# Mutations in a minibinder against a Campylobacterales plasmid stabilization protein

The starting design was a 90-residue helical minibinder that rested its first two helices and their connecting loop against a plasmid stabilization protein from Campylobacterales.

Target: MNIIFEPLFKQQLLNILDYIAKDKKSASIKFKNELQFKISQLKTHPNIYRKSLYFDDENIRDLIYDGYTIIYEIQINSVHILDIFKWQYK

Starting design: MSENLSRSEREQEANLRRIKAMAGREIRSGRMKPETAVRLTARGVRTLVEMFEEMGEPVSPEARRIAELAERGFEDPEARAEVIRWILSD

Co-folded model of the target and the binder:
């Protein structure tokens, strides 16, 4: 399966990485690497995470990492990474 | 008016447009209920605004307006309707 990063996800990730890097650049690099590792596992285990709270579609899932939610969609030959935002209680 | 915005404010407004476009596409396709789109918008825009606030950067007035409106939309049907109209506007 191919991983395809959607424009919204890419821009939001850049903003988050810049935000973390202003405090500590090594933490930003670690966040990127750990997130990239978790996303890469979707190539072989696309159904590992739960159905999304935001979509009425079994093929759209939420990956939660370090207080962030990553929304992704499972397609026939690809996994599309749609969005990332910080998880909040309400 | 955009030439009066800082770089960080321009980034925020570009991201706001991407969030709007994604939510609008999903509502029109029937993959996302409008009420859910308000919740997703609230979390995405709040994440954006909070990151720039914590860095001490200027916050786009439009981004702040949408974040506050979408958060009110959890409990206020008029605010929720206004967010939906904004999402679907050209």
């Amino acid at each position: 399966m191919n991983i395809i990063f959607e424009p919204l996800f890419k821009q939001q990730l850049l903003n988050i990485l810049d935000y973390i890097a202003k405090d500590k650049k090594s933490a930003s690099i670690k966040f990127k690497n750990e997130l990239q590792f978790k996303i890469s596992q979707l190539k072989t285990h696309p159904n590992i995470y739960r159905k999304s709270l935001y979509f009425d579609d079994e093929n759209i899932r939420d990956l939660i990492y370090d207080g962030y939610t990553i929304i992704y969609e499972i397609q026939i030959n690809s996994v599309h990474i749609l969005d990332i935002f910080k998880w909040q209680y309400k | 008016m955009s030439e009066n915005l800082s770089r960080s404010e321009r980034e925020q407004e570009a991201n706001l447009r991407r969030i709007k476009a994604m939510a609008g596409r999903e509502i029109r396709s029937g993959r996302m209920k409008p009420e859910t789109a308000v919740r997703l918008t609230a979390r995405g825009v709040r994440t954006l605004v909070e990151m720039f606030e914590e860095m001490g950067e200027p916050v786009s007035p439009e981004a702040r307006r949408i974040a506050e409106l979408a958060e009110r939309g959890f409990e206020d049907p008029e605010a929720r309707a206004e967010v939906i109209r904004w999402i679907l506007s050209d």

Helix 1 lay over the target's Leu8, Gln11 and Asp83, and the loop reached target Phe55 and Glu73. Helix 2 ran from target Tyr54 across Phe85 to Tyr19 and Lys22.

All structures and binding outcomes here were computed, not measured. Each mutant was made from, and compared with, the best design so far, called the template.

## T47H

Binder Thr47, in helix 2, touched target Phe85 and Lys86 and hydrogen-bonded to the Lys86 backbone. With T47H, predicted binding went down. The mutant could not be placed reliably, perhaps because the ring crowded a close approach to the target's strand.

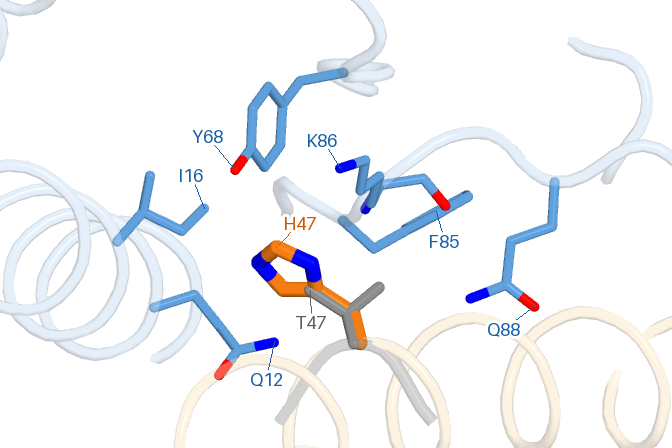
T47H overlaid on the template's pose, with the old side chain gray, the new one orange and target residues, including Phe85 and Lys86, blue. Each close-up shows one of several predicted models, with close polar atoms joined by dashes; the discussion ignores those that don't recur across predictions.

## M51W

Binder Met51, in helix 2, lay against target Asn15, Ile16 and Tyr19. Incorporating M51W was predicted to reduce affinity. No dependable binding mode emerged, and a rigid indole may have been too bulky to lie against this target helix.

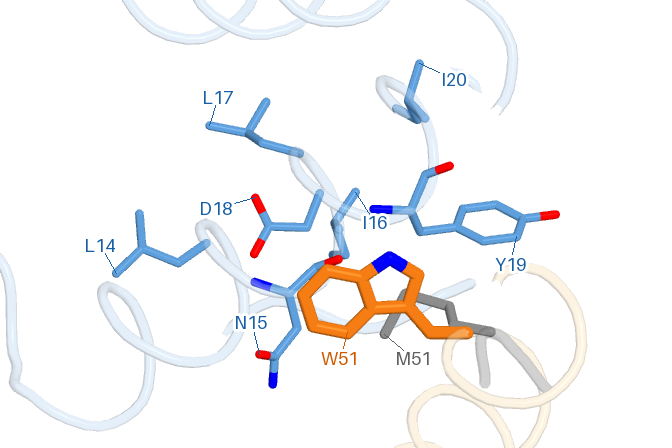
M51W overlaid on the template's pose, near target Asn15, Ile16 and Tyr19.

## I19R

Binder Ile19, in helix 1, touched target Leu8. The model said I19R greatly strengthened the interface. Arginine kept that contact and added a salt bridge to target Asp83, while other helix 1 residues gained hydrogen bonds to target Gln11 and Gln12. Its aliphatic stem and positive tip probably suited a site with a leucine beside an acid. This mutant became the template.

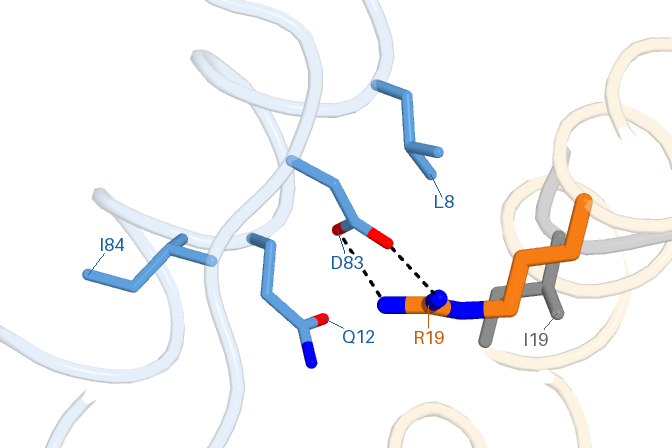
I19R with target Leu8, Gln12 and Asp83.

## R19Y

Binder Arg19 spanned target Leu8 and Asp83. With R19Y, computed binding fell. Tyrosine still touched Leu8 and hydrogen-bonded to target Gln12 and Asp83, but neutral hydrogen bonds apparently could not replace the salt bridge. The template kept arginine.

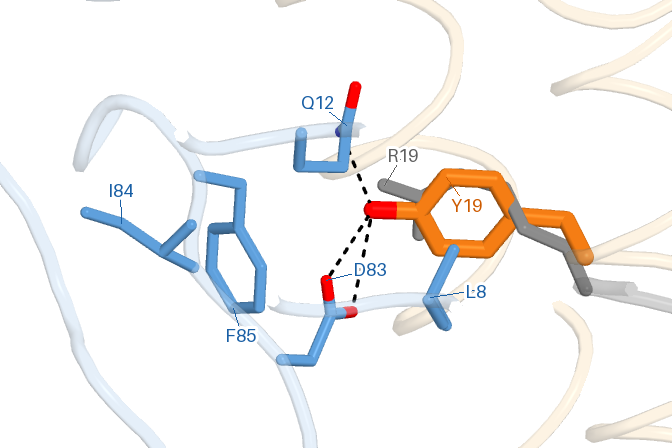
R19Y with target Leu8, Gln12 and Asp83.

## T36N

Binder Thr36, early in helix 2, rested on target Tyr54. Incorporating T36N boosted predicted affinity substantially. Asparagine touched the same ring, and binder Lys33 gained contact with target Asp56, while binder Arg18 lost its contacts with target Pro7 and Gln11. These shifts did not readily explain so large a gain. T36N was carried forward.

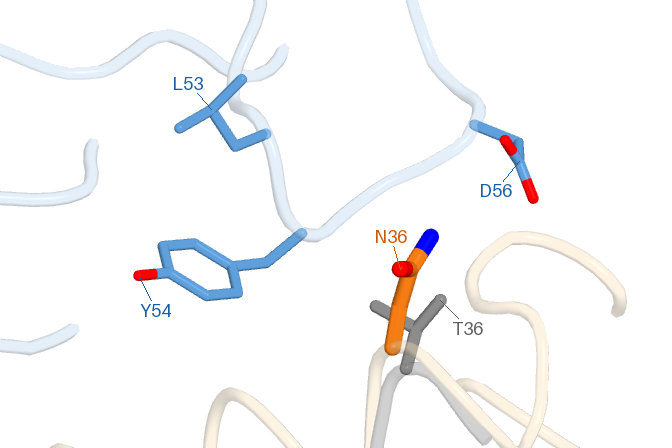
T36N with target Leu53, Tyr54 and Asp56.

## G44V/E71Q

Binder Gly44, in helix 2, hydrogen-bonded through its backbone to target Gln12, while Glu71 in helix 3 had no consistent partner on the target. In the model, G44V/E71Q weakened the interface. Valine kept the bond and touched target Phe85, and the glutamine stayed unengaged, but helix 1 lost hydrogen bonds to target Gln11 and Gln12. Added bulk may have shifted the binder, though neither mutation was tested alone.

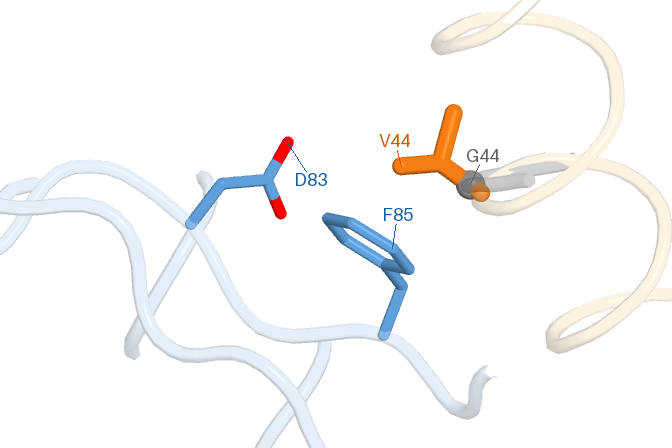
G44V with target Asp83 and Phe85.

## M32R

Met32, in the binder's loop, leaned on target Phe55. Predicted binding declined with M32R. Arginine found no lasting contact, and binder Glu26 and Arg31 lost contacts with target Phe55 and Asp56, respectively. The aromatic ring probably favored a nonpolar neighbor here.

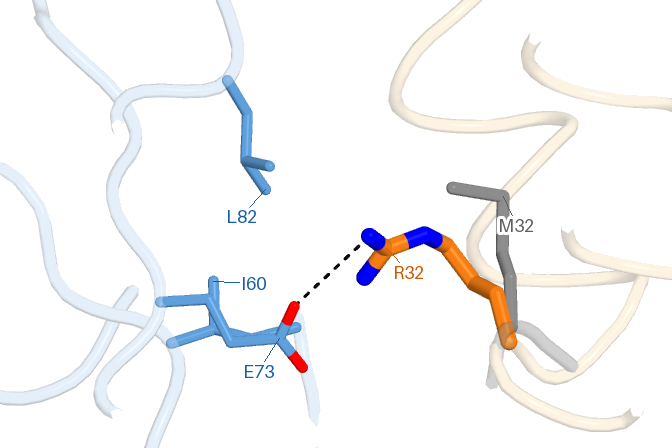
M32R near target Ile60, Glu73 and Leu82, with the template overlaid on the mutant's pose.

## R19H

Binder Arg19 lay on target Leu8 and paired with target Asp83. Incorporating R19H was expected to reduce affinity sharply. Histidine only grazed the leucine and formed no salt bridge, presumably because it was shorter and largely uncharged.

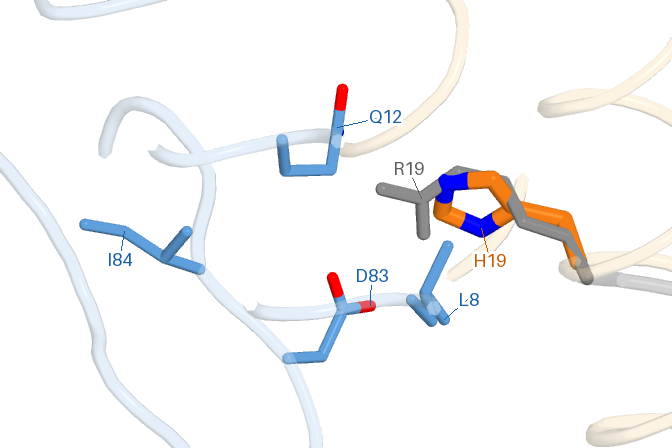
R19H with target Leu8 and Asp83.

## T47R

Binder Thr47 sat against target Phe85 and bonded to the backbone of target Lys86. The model said T47R severely weakened the interface. It gave no trustworthy placement, so crowding by the long, charged side chain remained only a plausible cause.

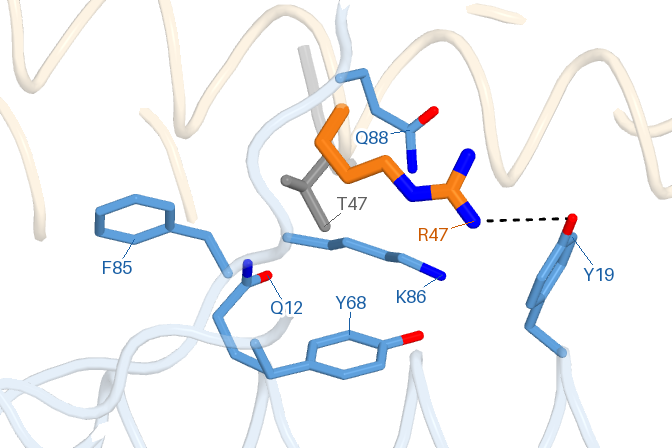
T47R with target Tyr68, Phe85 and Lys86.

## M51K

Binder Met51 covered target Asn15, Ile16 and Tyr19. With M51K, computed binding dropped steeply. The binder's position became uncertain, possibly reflecting the cost of burying a charge against a largely nonpolar patch.

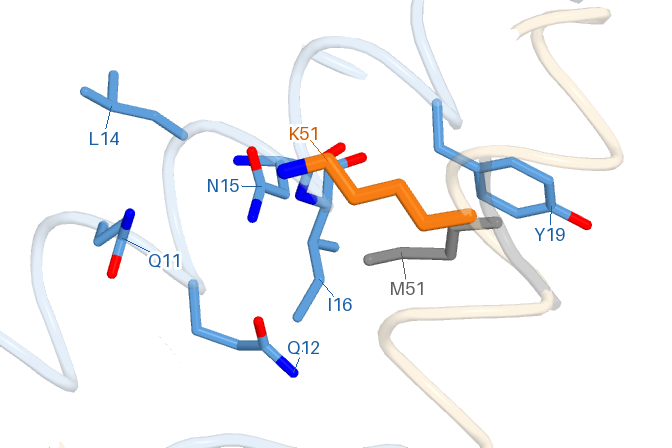
M51K overlaid on the template's pose, near target Asn15, Ile16 and Tyr19.

## M55R

Binder Met55, at the end of helix 2, touched target Asp18, Tyr19 and Lys22, and its backbone bonded to that lysine. Incorporating M55R left predicted affinity about the same. Arginine still lay along target Tyr19 and Lys22, suggesting that its stem could stand in for methionine. The mutation was not kept.

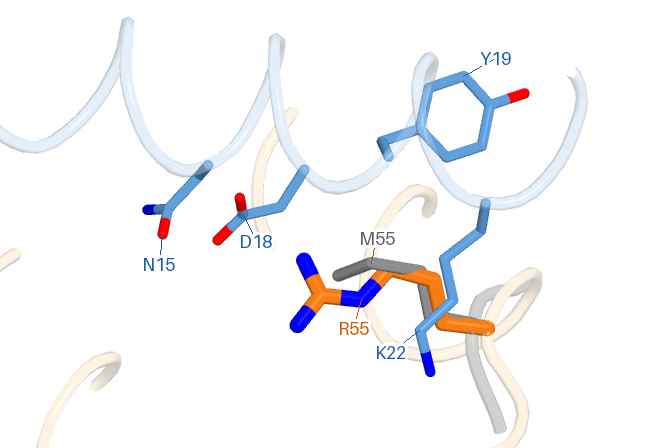
M55R with target Asp18, Tyr19 and Lys22.

## M32L/R43A

Binder Met32 touched target Phe55, while Arg43 in helix 2 touched target Phe85 and hydrogen-bonded to the backbone of target Gln88. According to the model, M32L/R43A strengthened the interface. Leucine and alanine each kept the respective phenylalanine contact, the Gln88 bond disappeared, and binder Arg18 regained target Pro7. Compact nonpolar side chains may have suited these rings, but the two effects could not be separated. Both mutations entered the template.

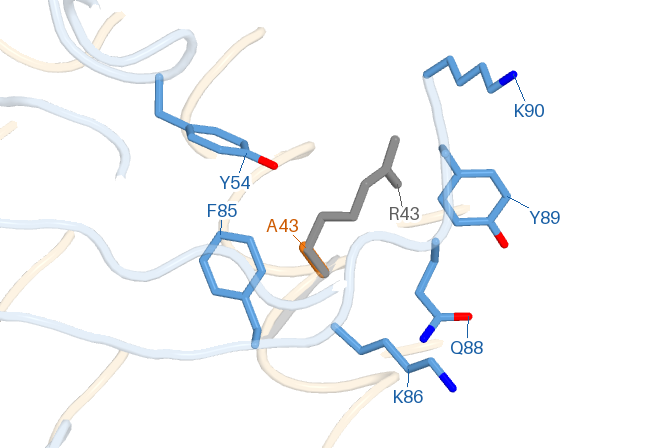
R43A with target Tyr54, Phe85 and Gln88.

## T47Y/M55H

Binder Thr47 engaged target Phe85 and Lys86, and binder Met55 touched target Asp18, Tyr19 and Lys22. With T47Y/M55H, predicted binding went down. Tyrosine reached target Ile16 and Tyr68 but lacked the bond to the Lys86 backbone, while histidine lost the Asp18 contact and the bond to Lys22. Either set of losses could have outweighed the new packing.

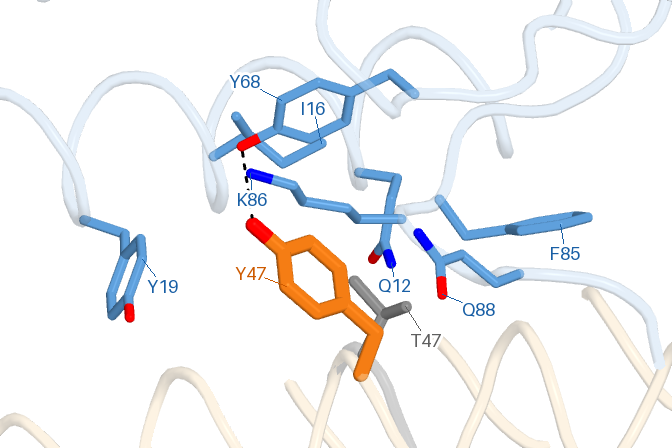
T47Y with target Ile16, Tyr68, Phe85 and Lys86.

## N15I

Binder Asn15, in helix 1, touched target Gln11 and hydrogen-bonded to target Gln12. Incorporating N15I was not expected to alter affinity appreciably. Isoleucine kept only the Gln11 contact, so the hydrogen bond seemed dispensable. The template retained asparagine.

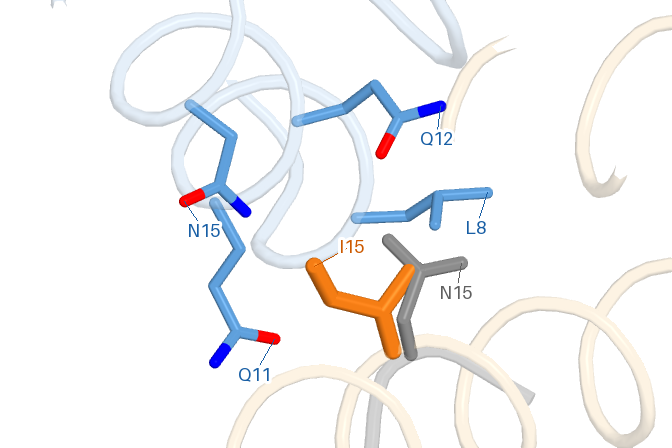
N15I with target Gln11 and Gln12.

## R19E/E50P

Binder Arg19 contacted target Leu8 and Asp83, whereas Glu50 in helix 2 had no regular target contact. The model said R19E/E50P greatly weakened the interface. The new glutamate still touched Leu8 but put a negative charge near Asp83, and the proline made no persistent contact. Repulsion, helix distortion or both could have been responsible.

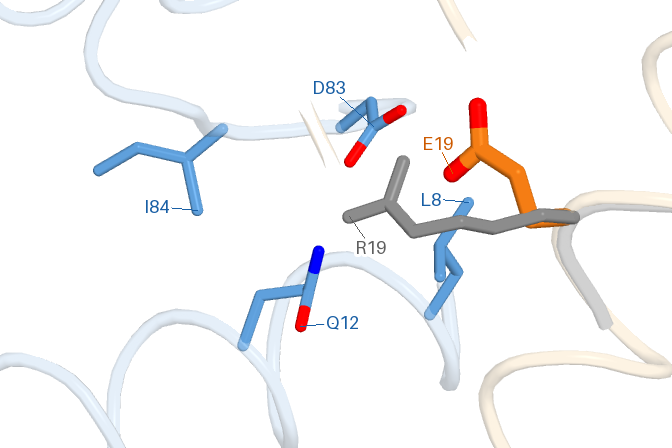
R19E with target Leu8 and Asp83.

## N36Y/T47W

Binder Asn36 rested on target Tyr54, and binder Thr47 met target Phe85 and the Lys86 backbone. Computed binding fell sharply with N36Y/T47W. Tyrosine added contact with target Asp56 and tryptophan spread onto target Tyr19 and Tyr68, but hydrogen bonds to target Lys86 and Gln12 were lost. Excess bulk at binder position 47 would fit the earlier mutants, although N36Y may have contributed.

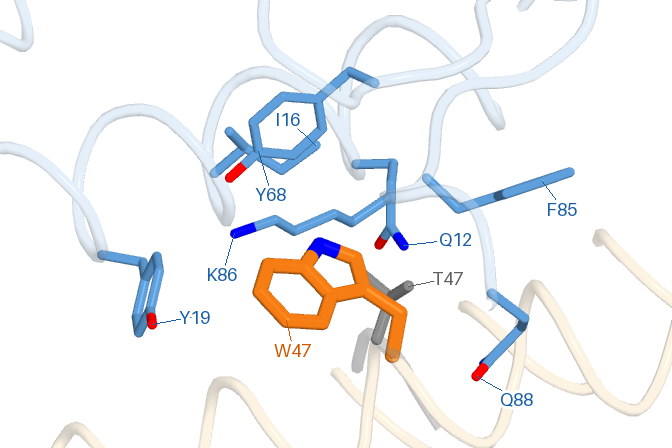
T47W with target Tyr19, Tyr68, Phe85 and Lys86.

## T47N

Binder Thr47 offered a small polar side chain to target Phe85 and the Lys86 backbone. Incorporating T47N made little difference to predicted affinity. Asparagine preserved both interactions and hydrogen-bonded to target Gln12, which lost its bond to binder Gly44. Similar size and polarity probably made it an even exchange, and threonine stayed.

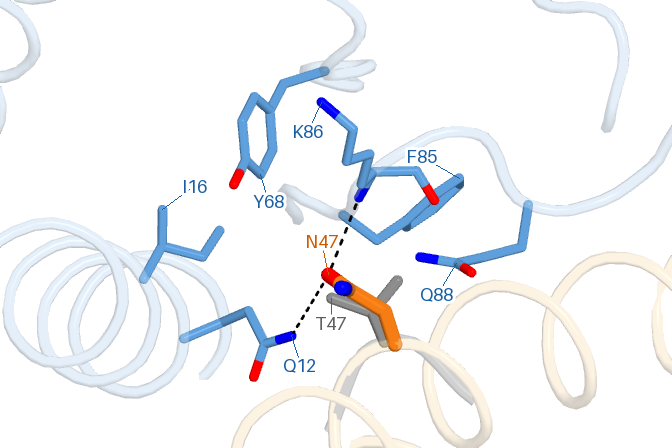
T47N with target Gln12, Phe85 and Lys86.

## M51G

Binder Met51 nestled against target Asn15, Ile16 and Tyr19. In the model, M51G left the interface about as strong as before. Glycine only brushed target Tyr19, which lost its hydrogen bond to binder Glu54, while binder Thr47 gained contact with target Ile16. Methionine's packing therefore seemed nonessential, even though tryptophan and lysine had been poorly tolerated. M51G was not adopted.

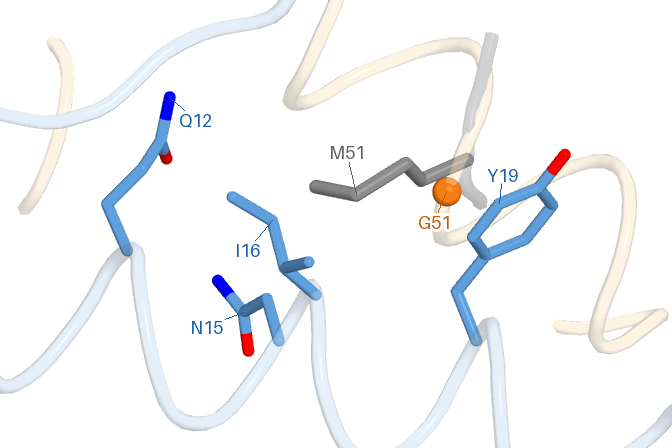
M51G with target Asn15, Ile16 and Tyr19.

## The final design: I19R/M32L/T36N/R43A

The best design carried I19R/M32L/T36N/R43A. Its interface was modelled with confidence, and it was predicted to bind far better than the starting design.

Final design: MSENLSRSEREQEANLRRRKAMAGREIRSGRLKPENAVRLTAAGVRTLVEMFEEMGEPVSPEARRIAELAERGFEDPEARAEVIRWILSD

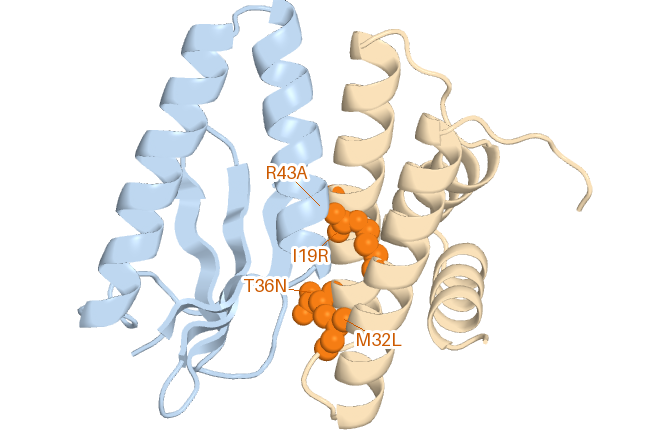
The final complex, with the target pale blue, the binder pale orange and the side chains changed by I19R/M32L/T36N/R43A as orange spheres.

## What the predictions favored

In helix 1, the predictions favored arginine at binder position 19, long enough to cover target Leu8 and charged to pair with target Asp83. Around target Tyr54, Phe55 and Phe85, they favored a nonpolar residue at binder position 32 and asparagine at 36, with binder Leu40 touching all three rings. Binder Leu32 and Ala43 helped as a pair. Binder position 47 did best with a small polar side chain, threonine or asparagine, that could bond to the backbone of target Lys86.

The binder tolerated isoleucine at 15, glycine at 51 and arginine at 55 with little predicted change. The predictions argued against replacing its Arg19, putting arginine at 32, placing rings or long side chains at 47, and using tryptophan or lysine at 51. Mutants that touched more of the target while giving up the Asp83 salt bridge or the Lys86 backbone bond were still predicted to bind less well.